The chemical problem at this site on the Imm26 family immunity protein from Flavobacterium was to cover greasy rings without stranding the polar groups among them. The target's W87, W91, F130, Y135 and W139 shared a surface with its charged R99, K108 and R132 and the amide of N131. All structures and binding effects described here came from computer prediction, not laboratory measurement.

Target sequence: MHKIQLGSIIEIELADSQFAYGCKFDSIIVGIYKIISSNKLQISDIILNQISVYIAIDNSYLKKRPFKIIGKINLLNDEIYPPDLAWYAEWLPEDSLKRSTIRNKKGKTEYTNKEYYISLVKKGLVMNVFNRPEYLSLWLIDNLNNWPNYEIPLE

Starting binder: DLVRVDQLVGNPKVMVAEFQEMIRDLRENGASEEEVQAAIQDLRDQMRFFFKKLRRLARTSPAVREYLRQ

A model of the two together, with the target as the first chain:
């Protein structure tokens, strides 16, 4: 398991020399600030923005290009951790409740009712999972500024 | 498209990461080897189901085939 310190601020180099920024909230989740910049930013400027998107990608990527850990903020006292996030876990055995999967704010996967799941999706509180950094980068260019966009798969 | 396929393929990595934390917690809290092996088998079964689904999609989706070729 690759560990990234909680509160790490991660710079993400996108196509066309643009940058996005994230914060490591728990062992899986990175929250992405609602900003894409043509210049590299200082942490003090990054953290003035709201977290817009929550993503998951293998921690092994976060120490190498196109990612760069540029510093750390203090997450003590549980002030900052991800909210409940809808997770479309389509590989799980089906019944209607099992497709309404969330990763809760304590970092546990659980099933919920479809109404609550949809409310999270509409608020953009979705765990957006990626396998490879280049696809995360493409997705951020298309989605960060207009999130939530309701194009996330719903059952 | 390829971004959607990447998102699908990323899910087993999240499953494994959460599973590794669960196994560590079980062992630290004194779980029996039988309990640990049962949890390992549950992950193995879920991974088998995922890859069966992926193979099925590869037969019917050019995007899945293109993604896997990379």
């Amino acid at each position: 398991m690759h560990k990234i310190q909680l509160g790490s601020i991660i710079e993400i180099e996108l196509a066309d020399s643009q940058f996005a920024y994230g914060c490591k909230f728990d062992s899986i989740i990175v929250g992405i600030y609602k900003i894409i910049s043509s210049n590299k930013l200082q942490i003090s400027d990054i953290i003035l923005n709201q977290i817009s998107v929550y993503i998951a990608i293998d921690n092994s990527y976060l120490k190498k290009r196109p990612f760069k850990i540029i510093g750390k903020i203090n997450l003590l006292n549980d002030e900052i951790y991800p909210p409940d996030l809808a997770w479309y876990a389509e590989w799980l055995p089906e019944d209607s409740l099992k497709r309404s999967t969330i990763r809760n704010k304590k970092g546990k996967t659980e099933y919920t009712n479809k109404e609550y799941y949809i409310s999270l999706v509409k608020k953009g509180l979705v765990m957006n999972v990626f396998n490879r950094p280049e696809y995360l980068s493409l997705w951020l260019i298309d989605n960060l500024n207009n999130w939530p966009n309701y194009e996330i798969p719903l059952e | 498209d390829l971004v959607r396929v990447d998102q699908l393929v990323g899910n087993p990595k999240v499953m494994v990461a959460e599973f590794q934390e669960m196994i560590r917690d079980l062992r630290e809290n004194g779980a029996s080897e039988e309990e640990v092996q049962a949890a390992i088998q549950d992950l193995r079964d879920q991974m088998r189901f995922f890859f069966k689904k992926l193979r099925r999609l590869a037969r019917t989706s050019p995007a899945v085939r293109e993604y896997l070729r990379q």

The starting design, a 70-residue minibinder and the first running best, met the target mainly through helix 1, with support from helix 2 and the end of helix 3.

## Mutant 1: E18G and F19W

In silico, E18G with F19W improved affinity over the running best. In helix 1, E18 had formed a salt bridge with target R103 and a hydrogen bond to T109, and glycine gave up both. F19 had no steady contact, whereas W19 lay against target W87, T101 and T109. Binder M22 also reached target T109 and Y111, and binder D42 paired with target R99. Removing the glutamate may have made room for the indole, though neither mutation was tested alone. Both were carried forward.

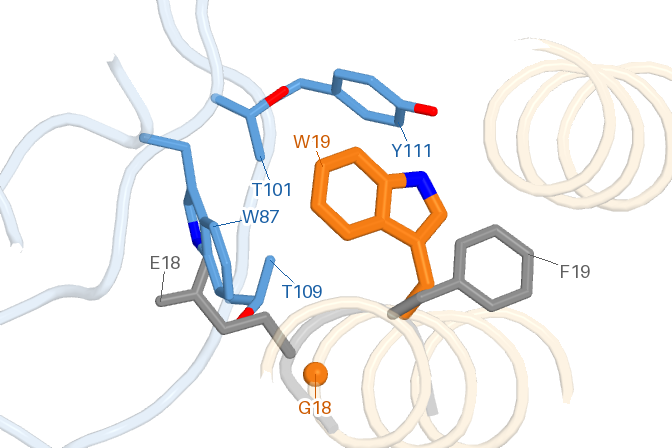
E18G and F19W near target W87, T101, T109 and Y111, with the old binder laid onto the new pose, old side chains gray, new ones orange and target residues blue. In every panel, a dashed line is a polar contact in that particular model; the text goes by what most predictions agree on, which may be fewer bonds.

## Mutant 2: Q7F and D25Y

With Q7F and D25Y, predicted recognition of the target was far poorer than in the running best. Q7 had hydrogen-bonded to target W91 and touched F130, while D25 had formed a salt bridge with target K108. The mutant could not be placed reliably, so the cause could have been lost polar bonds or added bulk at either position. Neither mutation was kept.

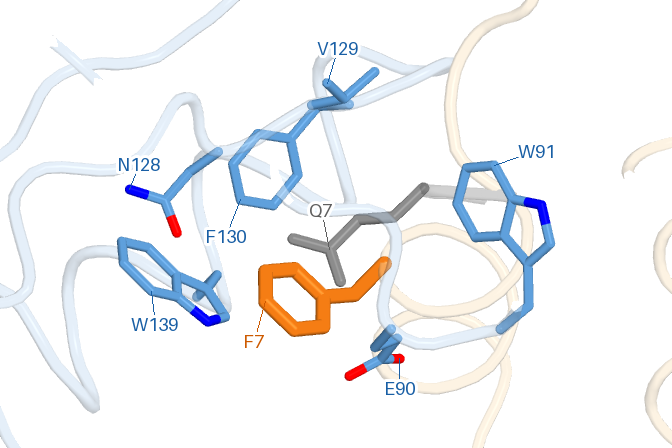
Q7F among target E90, W91, N128, V129, F130 and W139.

## Mutant 3: L8R and W19E

The expected effect of L8R with W19E on affinity was severely detrimental. L8 had rested against target W91, and W19 had covered target W87, T101 and T109. No trustworthy binding mode emerged for the mutant. Putting charges on two largely nonpolar contacts was a plausible cause, and the pair was dropped.

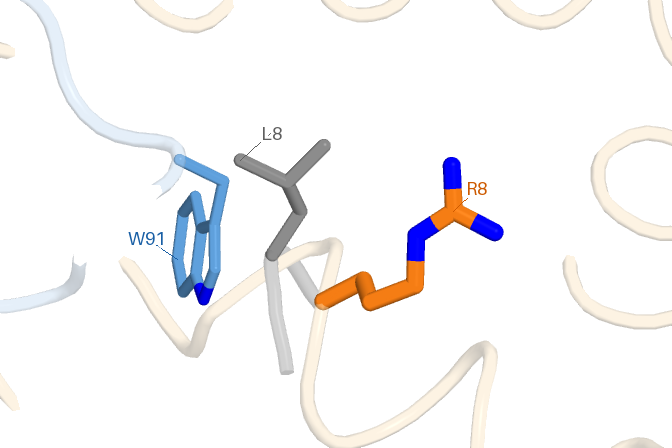
L8R beside target W91, with the mutant laid onto the earlier design's pose.

## Mutant 4: Q7M

Q7M was predicted to make the binder bind about as well as before. Glutamine's hydrogen bond to target W91 disappeared, while methionine kept F130 and reached N128 and W139. The new nonpolar contact apparently just paid for the lost polar one, and the running best stayed unchanged.

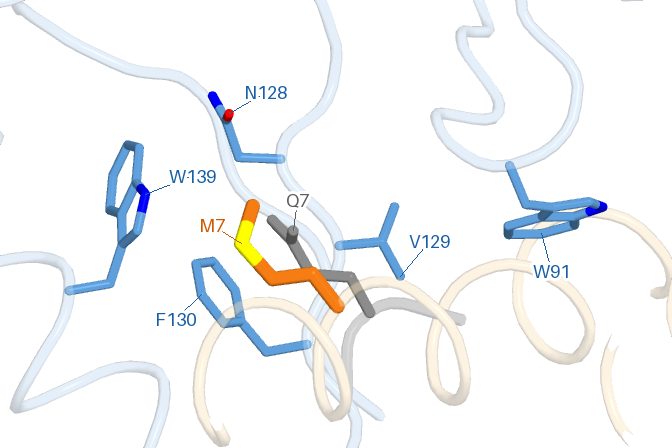
Q7M among target W91, N128, V129, F130 and W139.

## Mutant 5: L2E and R4K

Computed affinity for the L2E, R4K mutant fell far below the running best. At the start of helix 1, L2 had leaned on target Y135 and R4 on target W91. The mutant's position on the target was too uncertain to read contacts from. Swapping leucine for a carboxylate beside an aromatic ring was the more drastic change, and so the likelier culprit. Both were discarded.

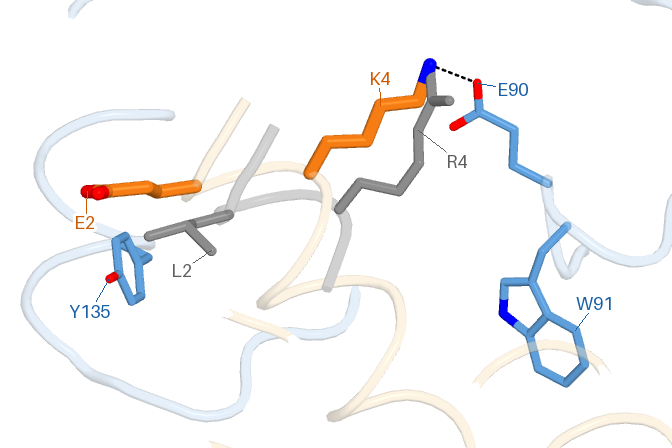
L2E and R4K with target E90, W91 and Y135.

## Mutant 6: Q7M and P12N

With Q7M and P12N, modelled recognition improved over the running best. M7 again replaced the hydrogen bond to target W91 with contacts to N128, F130 and W139, while binder W19 traded target W87 and T109 for R99. Since Q7M alone had been neutral, the gain pointed to P12N, at least alongside M7. Neither residue at position 12 steadily touched the target, but proline lacks a backbone NH, so replacing it may have relaxed helix 1. Both mutations were carried forward.

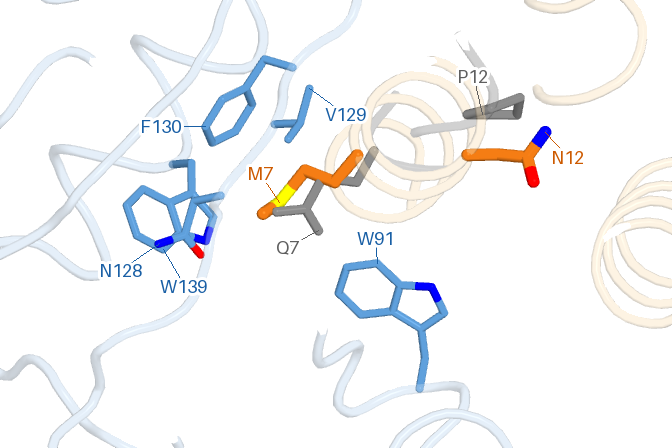
Q7M and P12N, with target W91, N128, V129, F130 and W139 drawn.

## Mutant 7: L68A

The predicted effect of L68A on affinity was detrimental. Neither leucine nor alanine at this helix 3 position had a steady target contact. Elsewhere, binder V9 lost target N131 and binder D6 gained target F130, which hardly explained the result. Leucine may have helped hold the binder's own helices together, and it was retained.

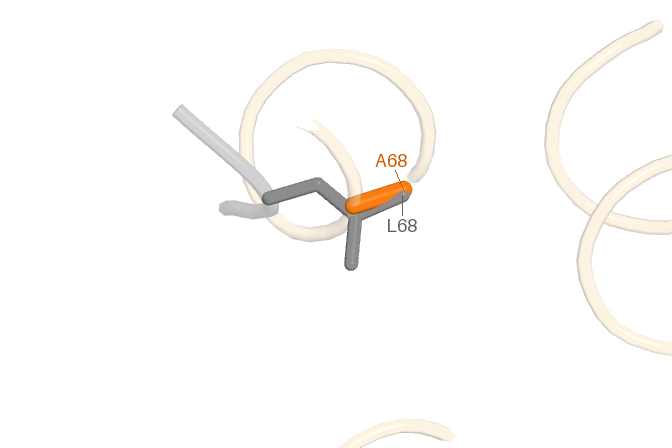
L68A, with no target residue close enough to draw.

## Mutant 8: D6E and N11Q

D6E with N11Q was expected to make the binder bind much worse. D6 had hydrogen-bonded to the backbone of target N131 and R132, and the longer glutamate touched both without making those bonds. Binder V9 lost its contact with target N131, and binder K13 and Y67 their hydrogen bonds to it. Q11 kept asparagine's contact with target V129 and added a bond to the M127 backbone. The losses suggested that aspartate's short reach had organized the polar network, although D6E was not isolated. The pair was rejected.

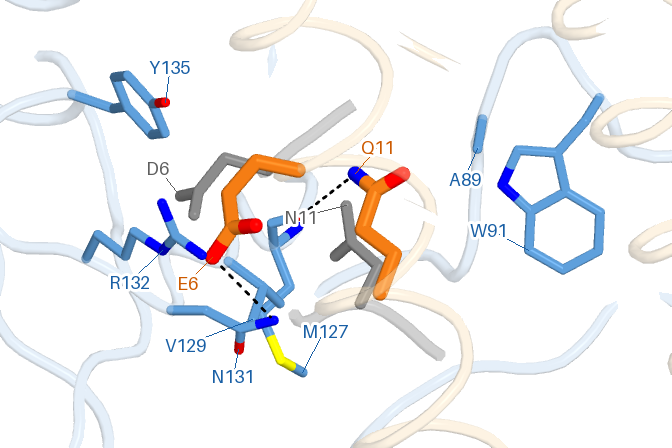
D6E and N11Q with target A89, W91, M127, V129, N131, R132 and Y135.

## Mutant 9: L8R and V14D

In silico, affinity declined with L8R and V14D. R8 still lay against target W91, as leucine had, and D14 touched target W87 as well as valine's partner V129. Binder D6 lost its bond to the target R132 backbone. A carboxylate is costly to strip of water against such nonpolar neighbors, which may explain the decline, and neither mutation was kept. L8R allowed a defined complex here, hinting that W19E had done more of the damage in mutant 3.

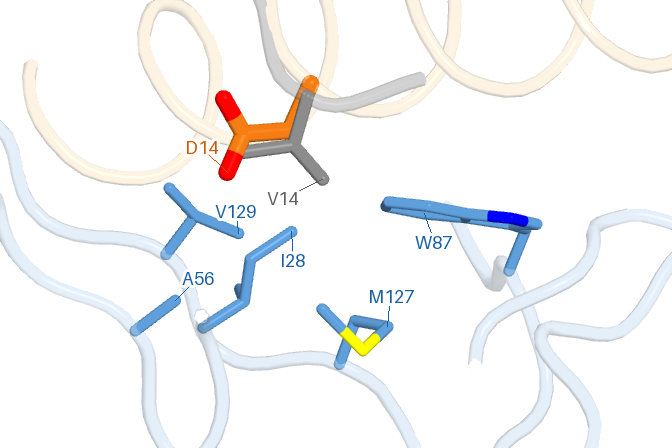
V14D among target I28, A56, W87, M127 and V129.

## Mutant 10: D6S and N11S

With D6S and N11S, computed recognition was far poorer than in the running best. S11 still touched target V129. S6 hydrogen-bonded to target N131 but did not reproduce aspartate's two backbone bonds, and binder K13 and Y67 lost bonds to target N131 and the R132 backbone, respectively. Together with mutant 8, this suggested that position 6 needed both the carboxylate and the right length, though position 11 had changed each time. Both mutations were dropped.

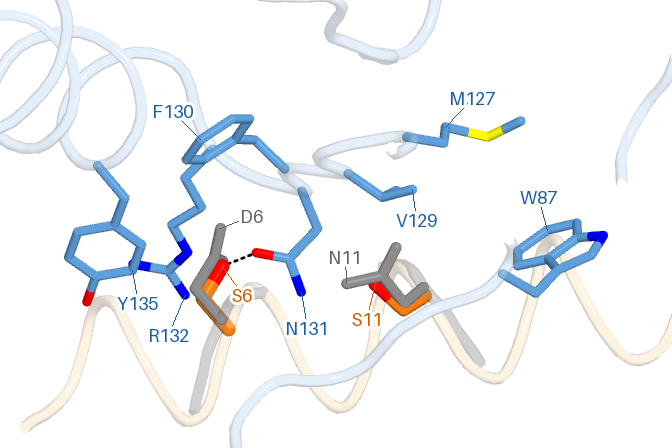
D6S and N11S with target W87, M127, V129, F130, N131, R132 and Y135.

## Mutant 11: R4K and E21R

Little or no effect on affinity was expected from R4K with E21R. R4 had paired with target E90 and touched W91, E21 had paired with target K108, and neither replacement made a steady contact. These salt bridges seemed to be worth little, as is common where water competes for the charges. The result also strengthened the suspicion of L2E in mutant 5. The running best stayed unchanged.

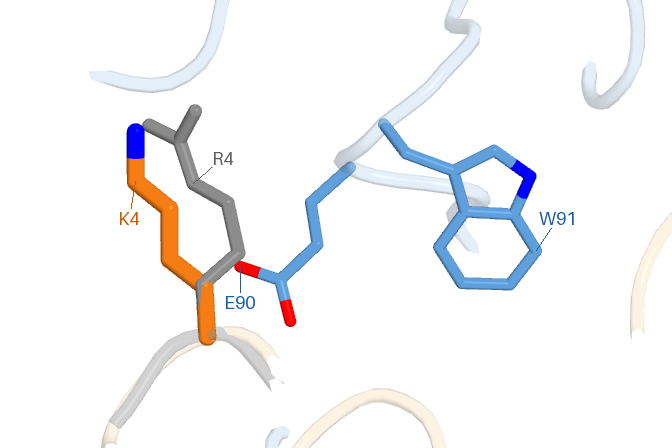
R4K beside target E90 and W91.

## Mutant 12: N11Y

N11Y was predicted to make the binder bind better. Asparagine had touched only target V129, whereas tyrosine also spread across W87, Y88 and A89. Binder W19 regained target W87 and T109 while leaving R99, and binder R4 lost its salt bridge with target E90. The ring probably filled a largely nonpolar patch that the small amide had left uncovered. This single mutation was carried forward.

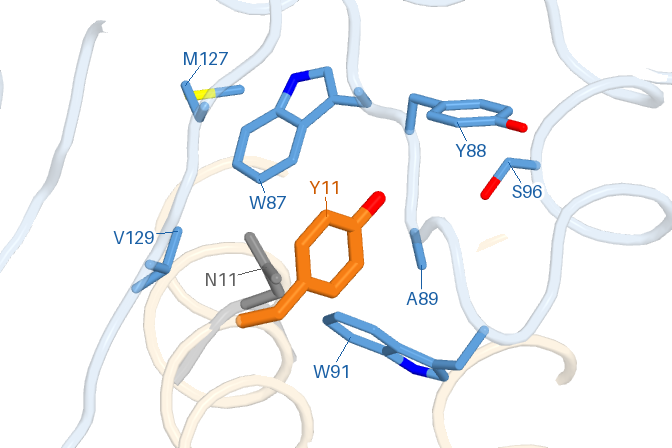
N11Y among target W87, Y88, A89, W91, S96, M127 and V129.

## Mutant 13: G18H and W19L

Modelled affinity for the G18H, W19L mutant fell far below the running best. H18 pressed against target W87 and T109, which glycine had only grazed. L19 gave up tryptophan's contacts with target W87, T101 and T109 and merely brushed R99. Leucine was probably too small to replace the indole, though crowding by histidine could have contributed. Neither was kept.

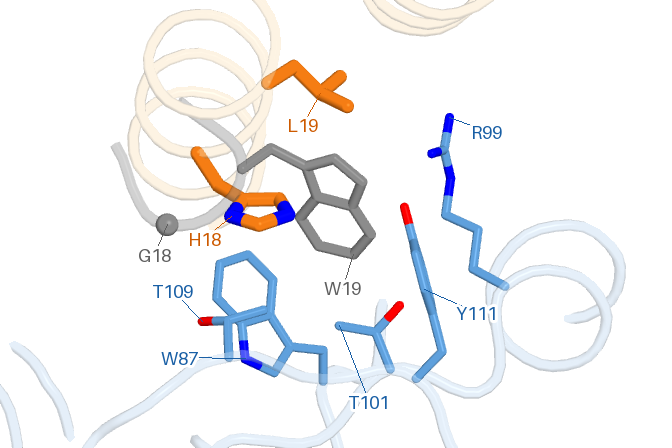
W19L and G18H with target W87, R99, T101, T109 and Y111.

## Mutant 14: G10S and Y67L

With G10S and Y67L, predicted recognition was much poorer than in the running best. S10 met target V129 and F130 more closely than glycine had and bonded to the N131 backbone. In helix 3, Y67 had hydrogen-bonded to target N131 and R132 and lain against Y135, but leucine made no steady contact. Binder D6 and K13 also lost hydrogen bonds to that target loop. Either the missing tyrosine or serine wedged into a tight gap could have disrupted the network, and both mutations were discarded.

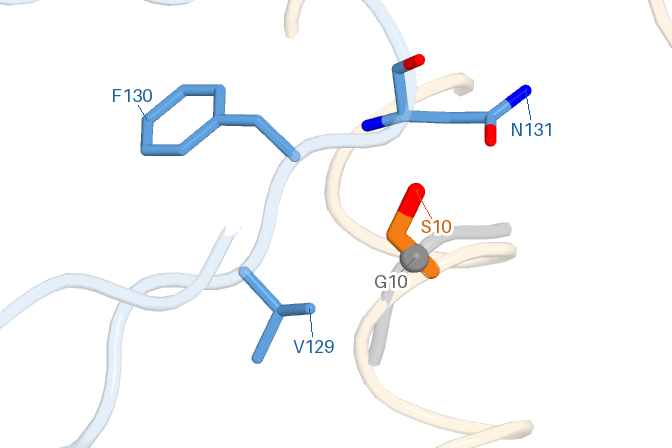
G10S against target V129, F130 and N131.

## Mutant 15: V9H and D42Y

The computed effect of V9H with D42Y on affinity was detrimental. H9 kept valine's contact with target N131 and added a hydrogen bond. In helix 2, Y42 still touched target R99 but lacked aspartate's bond to Y111, while binder Q46 and F49 lost target R99 and D95, respectively. Replacing a small acid beside an arginine with a bulky ring may have unseated this helix. The pair was rejected.

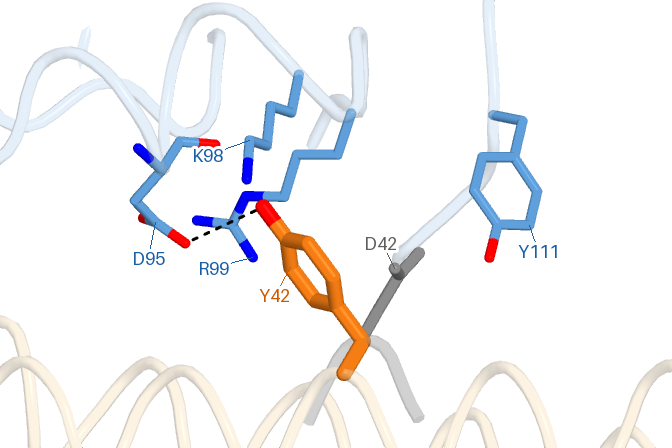
D42Y near target D95, K98, R99 and Y111.

## Mutant 16: M22S

M22S was predicted to make the binder bind far worse. Methionine in helix 1 had stretched across target T109 and Y111, whereas serine only grazed T109, and binder D42 lost target R99. This isolated change suggested that the strand surface needed a long nonpolar side chain over it. M22 was retained.

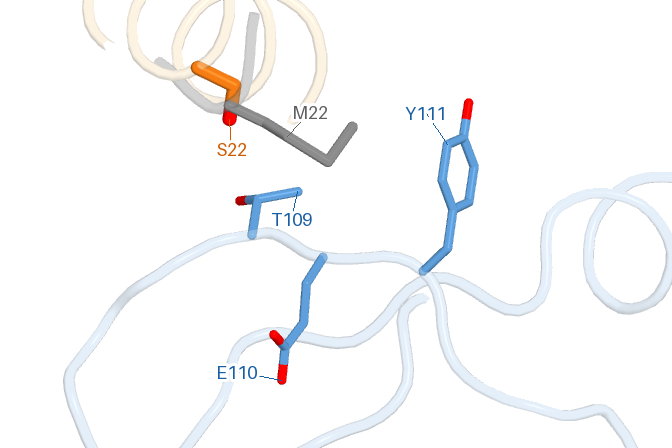
M22S beside target T109, E110 and Y111.

## What the predictions favored

The overall best was mutant 12, carrying Q7M, N11Y, P12N, E18G and F19W. It had a confidently modelled interface and was predicted to bind far better than the starting design.

Final binder: DLVRVDMLVGYNKVMVAGWQEMIRDLRENGASEEEVQAAIQDLRDQMRFFFKKLRRLARTSPAVREYLRQ

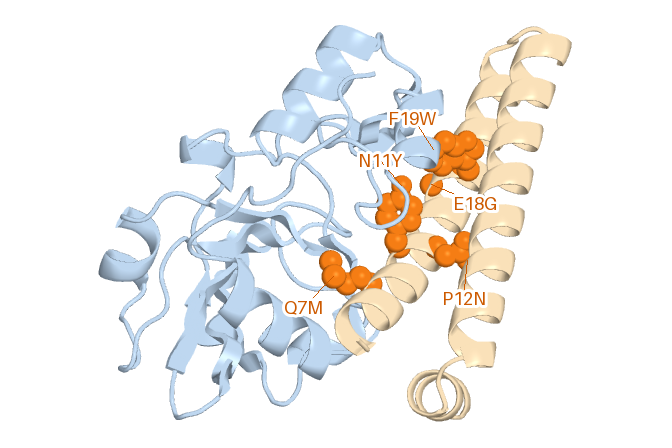
The whole final complex, with the target pale blue, the binder pale orange and side chains that differ from the start as orange spheres.

The predictions favored a proline-free helix 1 presenting large aromatic or nonpolar side chains: Y11 over target W87 to A89 and V129, W19 over target W87, T101 and T109, and M22 across target T109 and Y111. Single mutations supported Y11 and M22, while the case for W19 rested on pairs. Binder position 7 accepted glutamine or methionine, and the salt bridges from positions 4 and 21 appeared dispensable.

At the target's N131 and R132 loop, the predictions favored precise hydrogen bonding from binder D6, supported by K13 and Y67. With the caveat of paired mutations, they also favored keeping glycine at binder positions 10 and 18 and aspartate at 42. The changes to avoid were acids at binder positions 2, 14 and 19, substitutes for D6, and trimming W19, M22 or even L68, which made no steady contact with the target.